Nanobody mutations at the surface of a DUF2147 domain-containing protein

The site on this DUF2147 domain-containing protein from Aquabacterium sp. mixes aliphatic and aromatic side chains with charged groups and loop backbone. A binder must cover the nonpolar surface while leaving buried polar groups with hydrogen-bond partners. All structures and binding effects here are predicted by computation, and none is measured.

Target sequence: MARILSTFLRRGALALSCLAGAAHAGDLPALAGRWLTANGNLEVDFQPCGDAWCGKVIRELGNQSMSRPGEAMDAADRAPIVGRTLVSDLRPGNCNTADDITYSLPSDCGTWYGTIYNRENGRSYDTTLQVDGEGRLVVRPYVGLPFIGRTLLWTRADDGLAPTAAGKPDTAHTAQAAK

Starting nanobody sequence: QVQLVESGGGLVQAGGSLRLSCAASGNLYDEHYMGWYRQTPGSQRELVATILLRGGTFAGNTNYVDSVKGRFTISGDNAKNTVYLQMSSLKPEDTAVYYCNLIDFTGEILGYDEYWGQGTQVTVSS

The predicted pose of the binder on its target:
Amino acid sequence: MARILSTFLRRGALALSCLAGAAHAGDLPALAGRWLTANGNLEVDFQPCGDAWCGKVIRELGNQSMSRPGEAMDAADRAPIVGRTLVSDLRPGNCNTADDITYSLPSDCGTWYGTIYNRENGRSYDTTLQVDGEGRLVVRPYVGLPFIGRTLLWTRADDGLAPTAAGKPDTAHTAQAAK
Amino acid sequence: QVQLVESGGGLVQAGGSLRLSCAASGNLYDEHYMGWYRQTPGSQRELVATILLRGGTFAGNTNYVDSVKGRFTISGDNAKNTVYLQMSSLKPEDTAVYYCNLIDFTGEILGYDEYWGQGTQVTVSS
């Protein structure tokens, strides 16, 4: 399990190093990082925001209507989307254990709850997010009860690549973005 | 723009049957849920049953509240954009206004539009 290591000015014993390399499973949630939306319109980066997590738009790659596939979007909110928060207030579900008597309910560990913004109609909606066993981000906006919802699949972007020097174009993605 | 028209309510004796219909008109997206909620005075609307329609086709994903399982059946007629609630073995506690509901999921990353019928009274006499 995760070790708690501390970095101190003086190193006298292993106990004083209890913060160094402290990694617990889930230092970053599985949804962290960059994802392409299901229709390829947006690249979204998930990072901490206050005491929650948020998905911020970092690239606009297309302008397909979200409500009428194949048609161009005529958005109610025409403000530029890059730099804006698309998914907000993401909070994890319960990862209860057998020893936690305050959590007698079934676990929804790995599921995140938040709000997703739709610029096409200017509204926000409740949603769940979860990374599945195949590494896809399952985005499921829902109505009241979670079984009344729609499942969208987002794919990871720039997965596993080390950052390059600032300013270098990503030639593998430039041809896709031009379309 | 989307409109829901319910029919089939009325008065029936306990143990009897009724069939509710809800016809949807207007432009719908590829995936939507239709279903029934019910409400008694002073209470919140309670889910009764839902069914998923995809591409105008009955997808077979049905859900029921426990108190009606085995007695009520939801089904759809894809050609008419219509859902039915077959209610059997009716009890006095099934007495309520029944509302048709449609949740129309739009696009790939968005939420939904929600529509309600005006309601139809079902009264089950003891």
């Amino acid at each position: 399990m995760a070790r708690i290591l501390s970095t101190f000015l003086r190193r006298g014993a292993l106990a004083l190093s209890c913060l160094a390399g402290a990694a617990h499973a889930g230092d970053l949630p599985a949804l962290a990082g960059r994802w392409l939306t299901a229709n390829g319109n947006l690249e979204v980066d998930f990072q901490p925001c206050g005491d929650a997590w948020c998905g911020k738009v970092i690239r606009e790659l297309g302008n397909q209507s979200m409500s009428r596939p194949g048609e161009a979007m005529d958005a109610a909110d025409r403000a530029p989307i890059v730099g804006r928060t698309l998914v907000s207030d993401l909070r994890p579900g319960n990862c209860n254990t057998a020893d936690d008597i305050t959590y007698s309910l079934p676990s929804d560990c790995g599921t995140w709850y938040g709000t997703i913004y739709n610029r096409e109609n200017g509204r926000s909606y409740d949603t769940t997010l979860q990374v599945d066993g195949e590494g896809r981000l399952v985005v499921r906006p829902y109505v009241g009860l979670p079984f009344i919802g729609r499942t969208l699949l987002w794919t990871r972007a720039d997965d596993g690549l080390a950052p390059t020097a600032a300013g270098k174009p990503d030639t593998a993605h430039t041809a896709q973005a031009a379309k | 723009q989307v409109q829901l028209v319910e029919s089939g309510g009325g008065l029936v004796q306990a143990g009897g049957s009724l069939r509710l219909s809800c016809a949807a008109s207007g432009n719908l997206y590829d995936e939507h849920y239709m279903g029934w909620y019910r409400q008694t005075p002073g209470s919140q609307r309670e889910l009764v049953a839902t069914i998923l329609l995809r591409g105008g086709t009955f997808a077979g994903n049905t859900n029921y509240v426990d108190s009606v399982k085995g007695r009520f059946t939801i089904s759809g007629d894809n050609a008419k954009n219509t859902v039915y609630l077959q209610m059997s073995s009716l009890k006095p506690e099934d007495t309520a206004v029944y509302y048709c509901n449609l949740i129309d999921f739009t696009g790939e990353i968005l939420g939904y539009d929600e529509y309600w019928g005006q309601g139809t009274q079902v009264t089950v006499s003891s």

Numbering runs sequentially along each chain and follows no antibody scheme. Every mutation is in the nanobody, and each design is compared with the parent sequence, the best found up to that point.

Design 1. Serine is introduced in place of Glu31, arginine in place of both Tyr33 and Tyr112, and phenylalanine in place of Leu110. On the target, Glu31 forms a salt bridge with Arg150, Tyr33 binds the Phe147–Gly149 loop, Leu110 contacts Met66 and Asn118, and Tyr112 contacts Tyr125 and Val143. The design underperforms in silico and has no reliable pose. Charges on nonpolar patches may contribute, but no mutation is isolated.

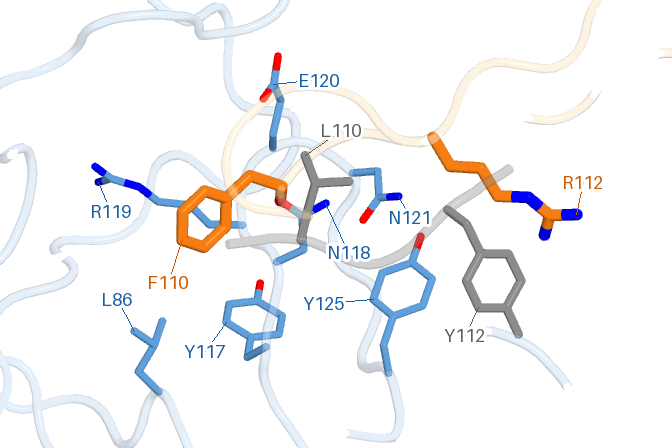
Phe110 and Arg112 near target Asn118, Glu120 and Tyr125, with old side chains gray, new ones orange and target residues blue. In every panel, a dashed line is a polar contact in that particular model; some don't hold up in repeat predictions, and the text doesn't count them.

Design 2. This design has glutamine in place of Glu31, threonine in place of Phe105, phenylalanine in place of Gly111 and leucine in place of Tyr112. Glu31 and Tyr112 hold the contacts above, Phe105 lies against target Ile148, Gly149 and Arg150, and Gly111 grazes target Tyr125 and Pro141. The modelled interaction gets weaker, and placement is uncertain. Removing a charge and two contacting rings could account for this.

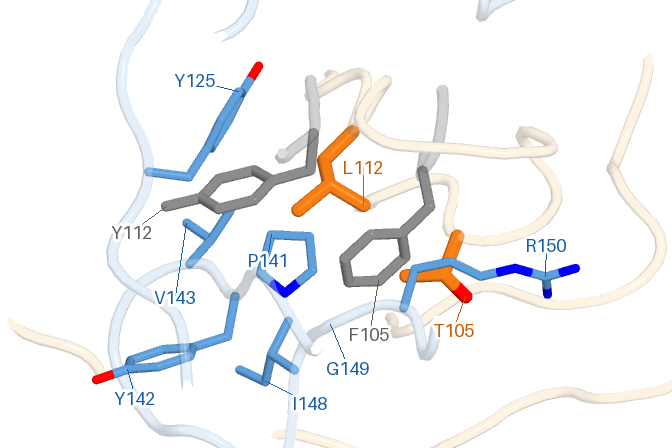
Leu112 and Thr105 with target Tyr125, Val143, Ile148 and Arg150.

Design 3. Arginine in place of Phe105 changes the CDR3 residue that covers target Ile148 to Arg150. In silico it underperforms, leaving no dependable pose. A positive charge probably suits neither the nonpolar isoleucine nor the neighbouring arginine.

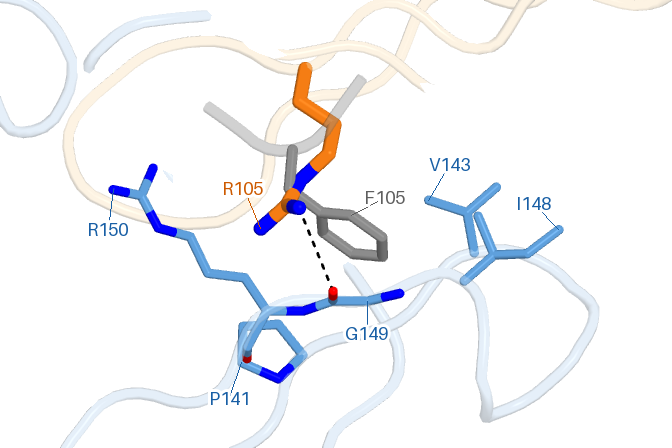
Arg105 with target Ile148, Gly149 and Arg150.

Design 4. The mutations are serine in place of Glu31, isoleucine in place of Phe105, leucine in place of Glu108 and valine in place of Leu110. Glu108 contacts target Ala38, Asn39 and Leu152 and hydrogen-bonds to the Asn39 backbone; the others sit as described. A weaker modelled interaction follows, without a settled pose. Lost polar bonds and smaller hydrophobic side chains are both possible causes.

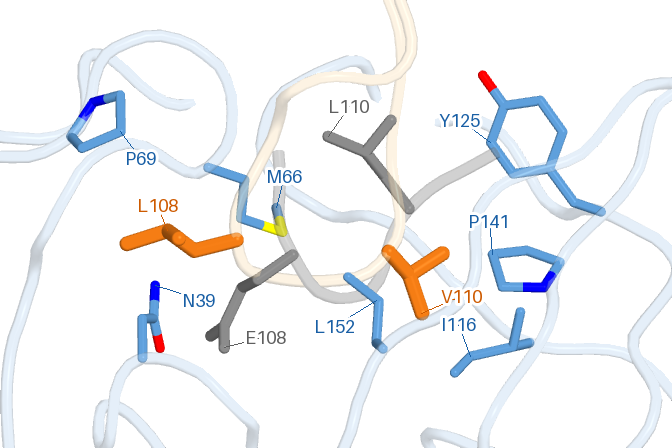
Leu108 and Val110 with target Asn39, Met66, Ile116 and Leu152.

Design 5. CDR3 receives leucine in place of Ile103, aspartate in place of Thr106, valine in place of Glu108 and methionine in place of Ile109. On the target, Ile103 touches Val143 and Ile148, Thr106 touches Ser67, Glu108 binds Asn39, and Ile109 meets Thr37, Met66, Leu152 and Trp154. The combination underperforms in silico. Its binding geometry is unresolved, so the cause cannot be assigned.

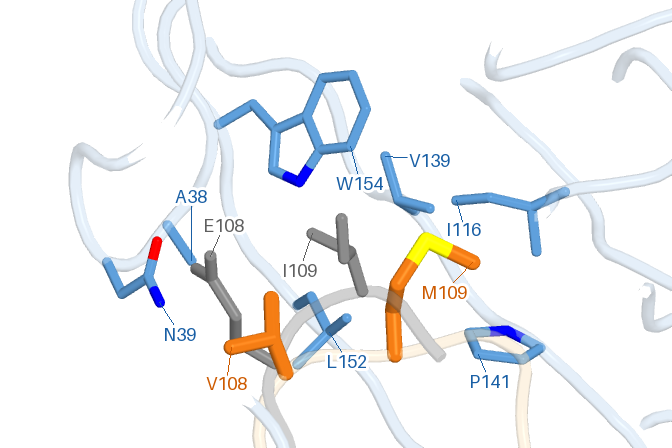
Val108 and Met109, laid onto the parent's pose, with target Asn39, Leu152 and Trp154.

Design 6. Phenylalanine in place of Tyr33 removes a hydroxyl from CDR1. The tyrosine hydrogen-bonds to the backbone of target Phe147 and Gly149 and rests on Ile148 and Gly149. The modelled interaction gets stronger, and this becomes the parent sequence. Phe33 keeps the packing without the hydrogen bonds, while binder Leu110 gains contact with target Ile116. The hydroxyl's bonds may not repay the cost of shedding water.

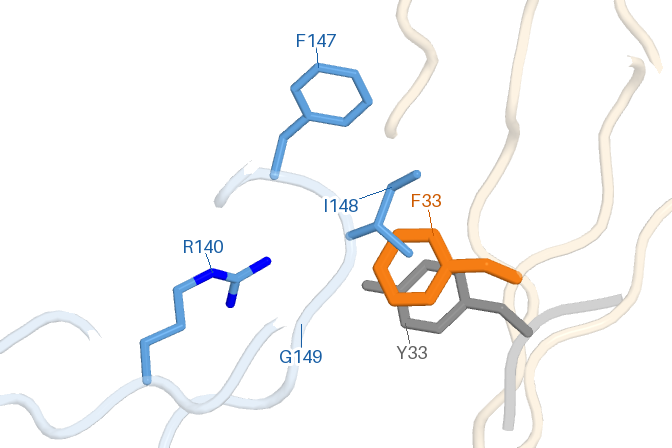
Phe33 with target Phe147, Ile148 and Gly149.

Design 7. Alanine in place of Phe105 cuts the ring over target Ile148 to Arg150 down to a methyl group. This design underperforms in silico and cannot be placed reliably. Since arginine also loses here, a broad nonpolar surface seems to be needed.

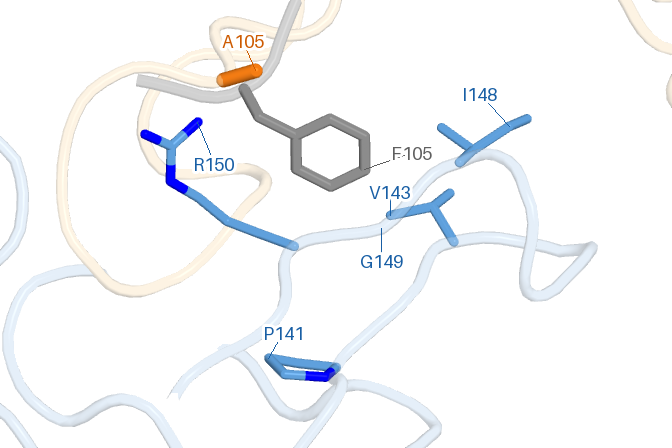
Ala105 with target Ile148, Gly149 and Arg150.

Design 8. CDR2 takes phenylalanine in place of Thr50, which sits against target Phe147 and Ile148. The modelled interaction weakens, and no clear pose emerges. The ring may be too large for the space beside this loop.

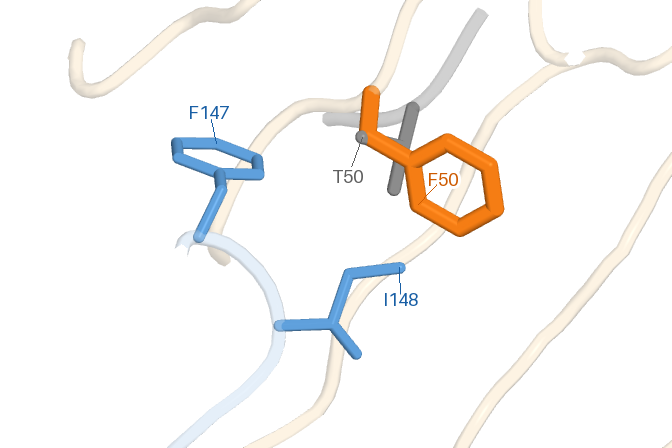
Phe50 with target Phe147 and Ile148.

Design 9. Leucine in place of Glu108 is tested alone. In the current parent, the glutamate only brushes target Ala38, Met66, Arg150 and Leu152. The result underperforms in silico, with uncertain placement. Such light contacts do not explain the loss, but added hydrophobicity alone appears insufficient.

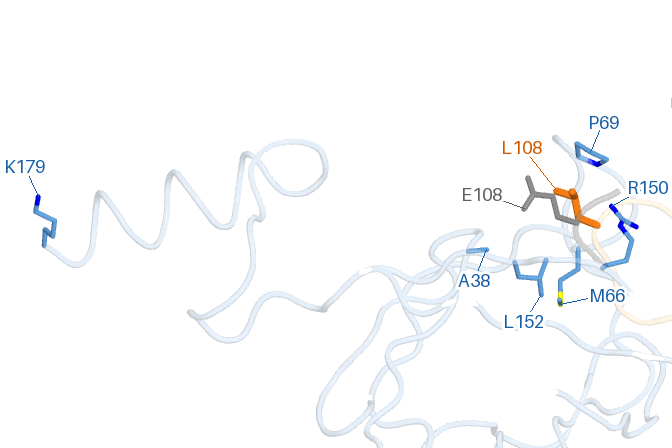
Leu108 with target Ala38, Met66, Arg150 and Leu152.

Design 10. This design carries aspartate in place of both Glu31 and Tyr112, leucine in place of Ile103 and tryptophan in place of Ile109. On the target, Glu31 pairs with Arg150, Tyr112 covers Tyr125 and Val143, Ile103 touches Val143, and Ile109 packs against Met66 with a backbone-to-backbone hydrogen bond. The modelled interaction gets much weaker, with no trustworthy pose. Crowding by tryptophan or loss of the tyrosine ring could each contribute.

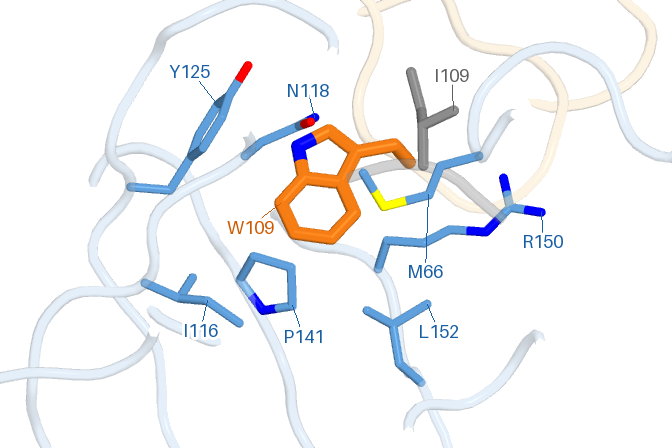
Trp109 with target Met66, Ile116, Tyr125 and Leu152.

Design 11. Phenylalanine in place of Glu108 puts a ring where the parent lightly touches target Ala38, Met66, Arg150 and Leu152. It underperforms in silico and lacks a well-defined pose. Like leucine, it may be the wrong shape for this partly polar spot.

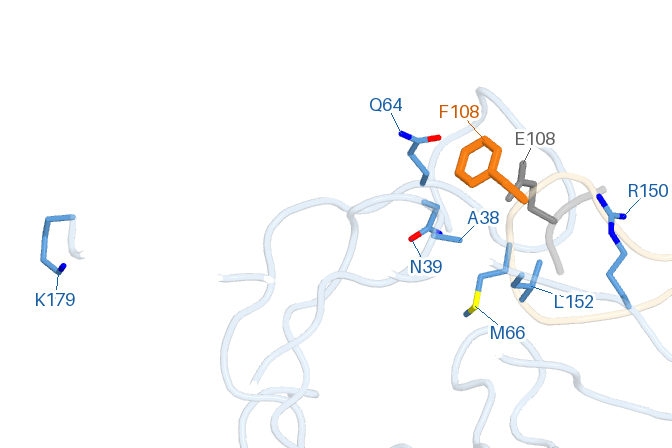
Phe108 with target Ala38, Met66, Arg150 and Leu152.

Design 12. The mutations are tyrosine in place of His32, methionine in place of Glu108, isoleucine in place of Leu110 and glutamate in place of Asp113. His32 and Asp113 have no persistent target contacts, and Glu108 has only light ones. Leu110 contacts target Ile116, Asn118, Tyr125 and Pro141, and its backbone hydrogen-bonds to Asn118. The design outperforms the parent in silico, and all four mutations are carried forward. Ile110 trades target Pro141 for Met66, and Met108 skims target Met66, Ser67, Asn121 and Arg150. Tyr32 and Glu113 make no lasting contact, and Glu31 loses its salt bridge. Better CDR3 packing is plausible, but no single mutation can be credited.

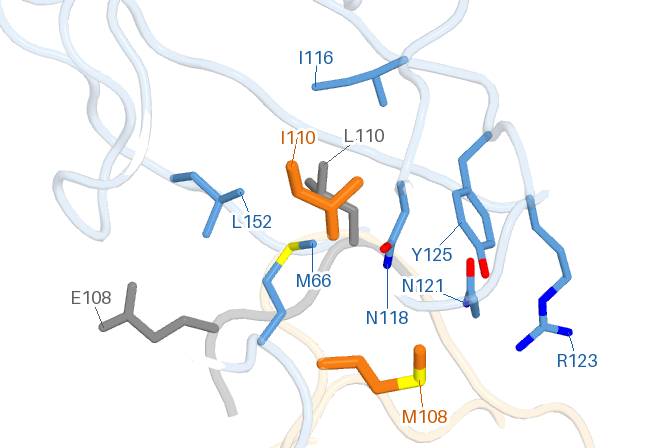
Ile110 and Met108 with target Met66, Ile116, Asn118, Asn121 and Tyr125.

Design 13. Asparagine in place of Tyr112 removes the ring lying on target Tyr125 and Val143. The modelled interaction gets far weaker, and the pose becomes unreliable. A short amide probably cannot cover these two side chains.

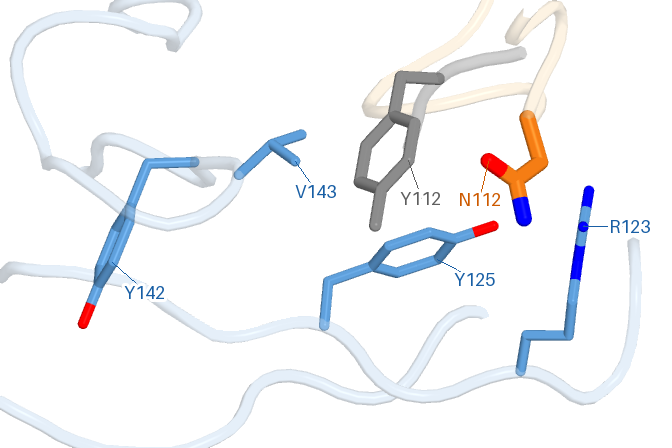
Asn112, laid onto the parent's pose, with target Tyr125 and Val143.

Design 14. Histidine in place of Glu114 alters a residue that just reaches target Val143. The design underperforms in silico by a wide margin. His114 now packs against Val143 and binder Glu31 regains its salt bridge, while Ile110 loses target Met66. A shift in CDR3 is possible, but these contacts do not explain so large a loss.

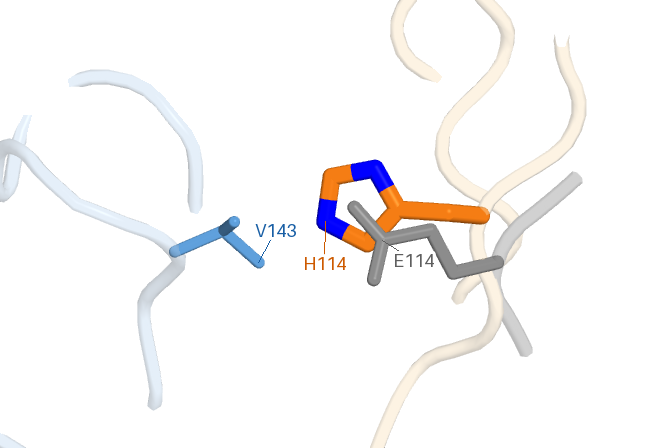
His114 with target Val143.

Design 15. Asparagine in place of Thr50 changes the contact with target Phe147 and Ile148. A much weaker modelled interaction results, with no secure placement. Threonine's methyl group likely suits these nonpolar partners better than an amide does.

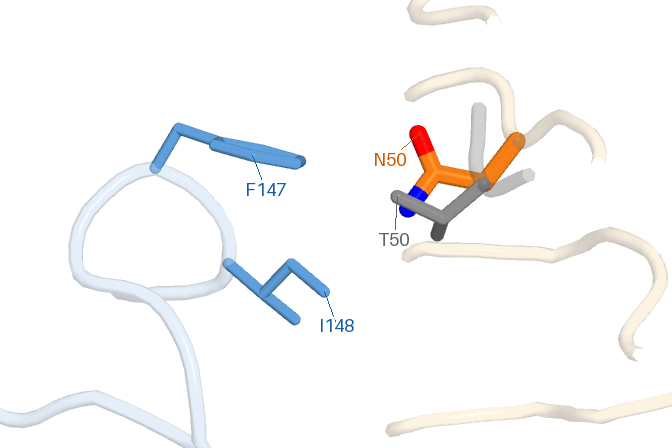
Asn50 with target Phe147 and Ile148.

Design 16. Glycine in place of Thr106 removes a CDR3 side chain that now only grazes target Arg150. This design greatly outperforms the parent in silico and succeeds it. Gly106 makes similarly faint contact, but binder Glu31 recovers its packing and salt bridge with Arg150, and Met108 settles against target Met66. Glycine's backbone freedom may let neighbouring residues seat better.

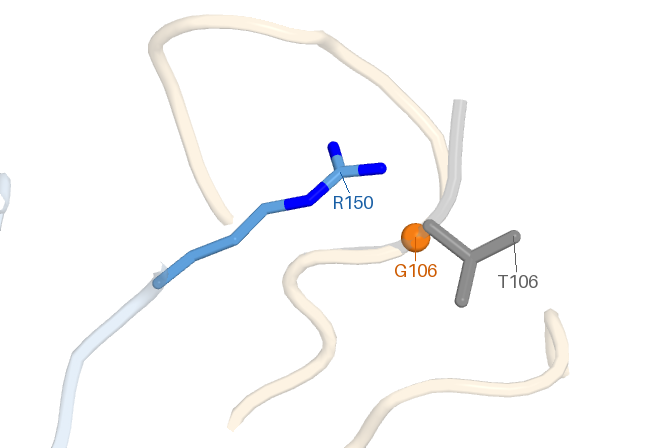
Gly106 with target Arg150.

Design 17. Asparagine in place of Thr50, the residue against target Phe147 and Ile148, is now tested in the Gly106 parent. The modelled interaction gets much weaker. Asn50 scarcely reaches either partner, and although binder Leu47 gains contact with Phe147, Met108 loses target Met66, Ser67 and Glu120. A poor fit in CDR2 may therefore unsettle distant parts of the interface.

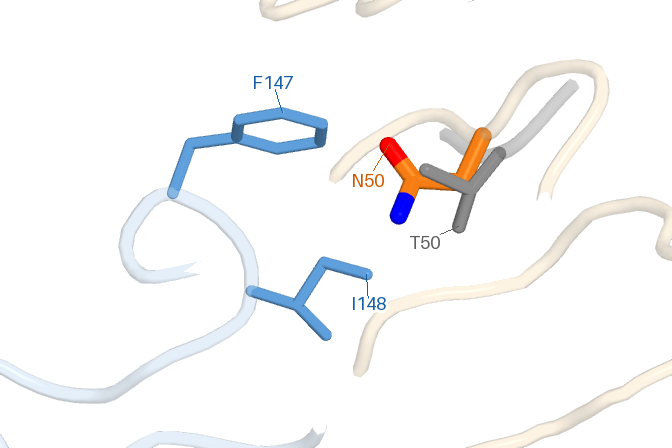
Asn50, in the Gly106 background, with target Phe147 and Ile148.

Design 18. Serine in place of Tyr112 shortens the side chain covering target Tyr125 and Val143. It underperforms heavily in silico and yields no convincing pose. As with asparagine, lost ring packing is the likely cause.

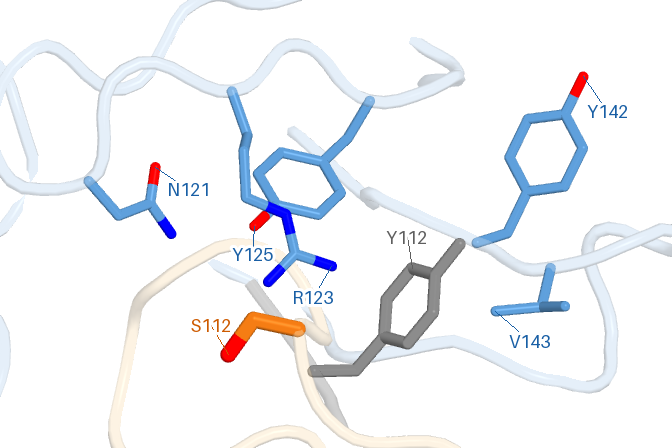
Ser112, laid onto the parent's pose, with target Tyr125 and Val143.

Design 16 is the best overall and far outperforms the starting nanobody in silico, with a confidently predicted interface. It carries Tyr32, Phe33, Gly106, Met108, Ile110 and Glu113.

Final nanobody sequence: QVQLVESGGGLVQAGGSLRLSCAASGNLYDEYFMGWYRQTPGSQRELVATILLRGGTFAGNTNYVDSVKGRFTISGDNAKNTVYLQMSSLKPEDTAVYYCNLIDFGGMIIGYEEYWGQGTQVTVSS

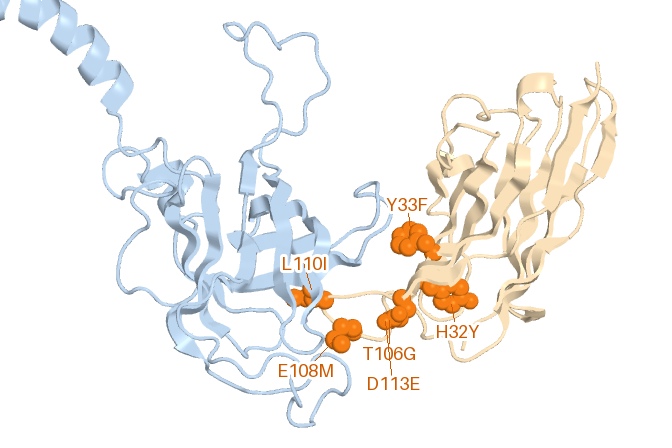
The final complex, with the target pale blue, the binder pale orange and side chains that differ from the start as orange spheres.

The predictions favor a binder that covers three largely nonpolar patches. At the target's Phe147–Gly149 loop, they favor phenylalanine at binder positions 33 and 105 and a compact threonine at 50, supported by framework Leu47 and Asn63. Target Tyr125 and Val143 are best served by the ring of binder Tyr112, with Ile103 also on Val143. Around target Met66, Ile116 and Leu152, the preferred design uses Met108, Ile109 and Ile110, though their individual contributions are not isolated. Glycine at 106 appears to help this loop fit.

Polar contacts complete the modelled interface. The CDR3 backbone hydrogen-bonds to target Met66, Asn118 and Arg150, and binder Glu31 and Glu113 pair with target Arg150 and Arg123, respectively. The predictions disfavor small polar residues at 112, arginine or alanine at 105, phenylalanine or asparagine at 50, leucine or phenylalanine at 108, and histidine at 114.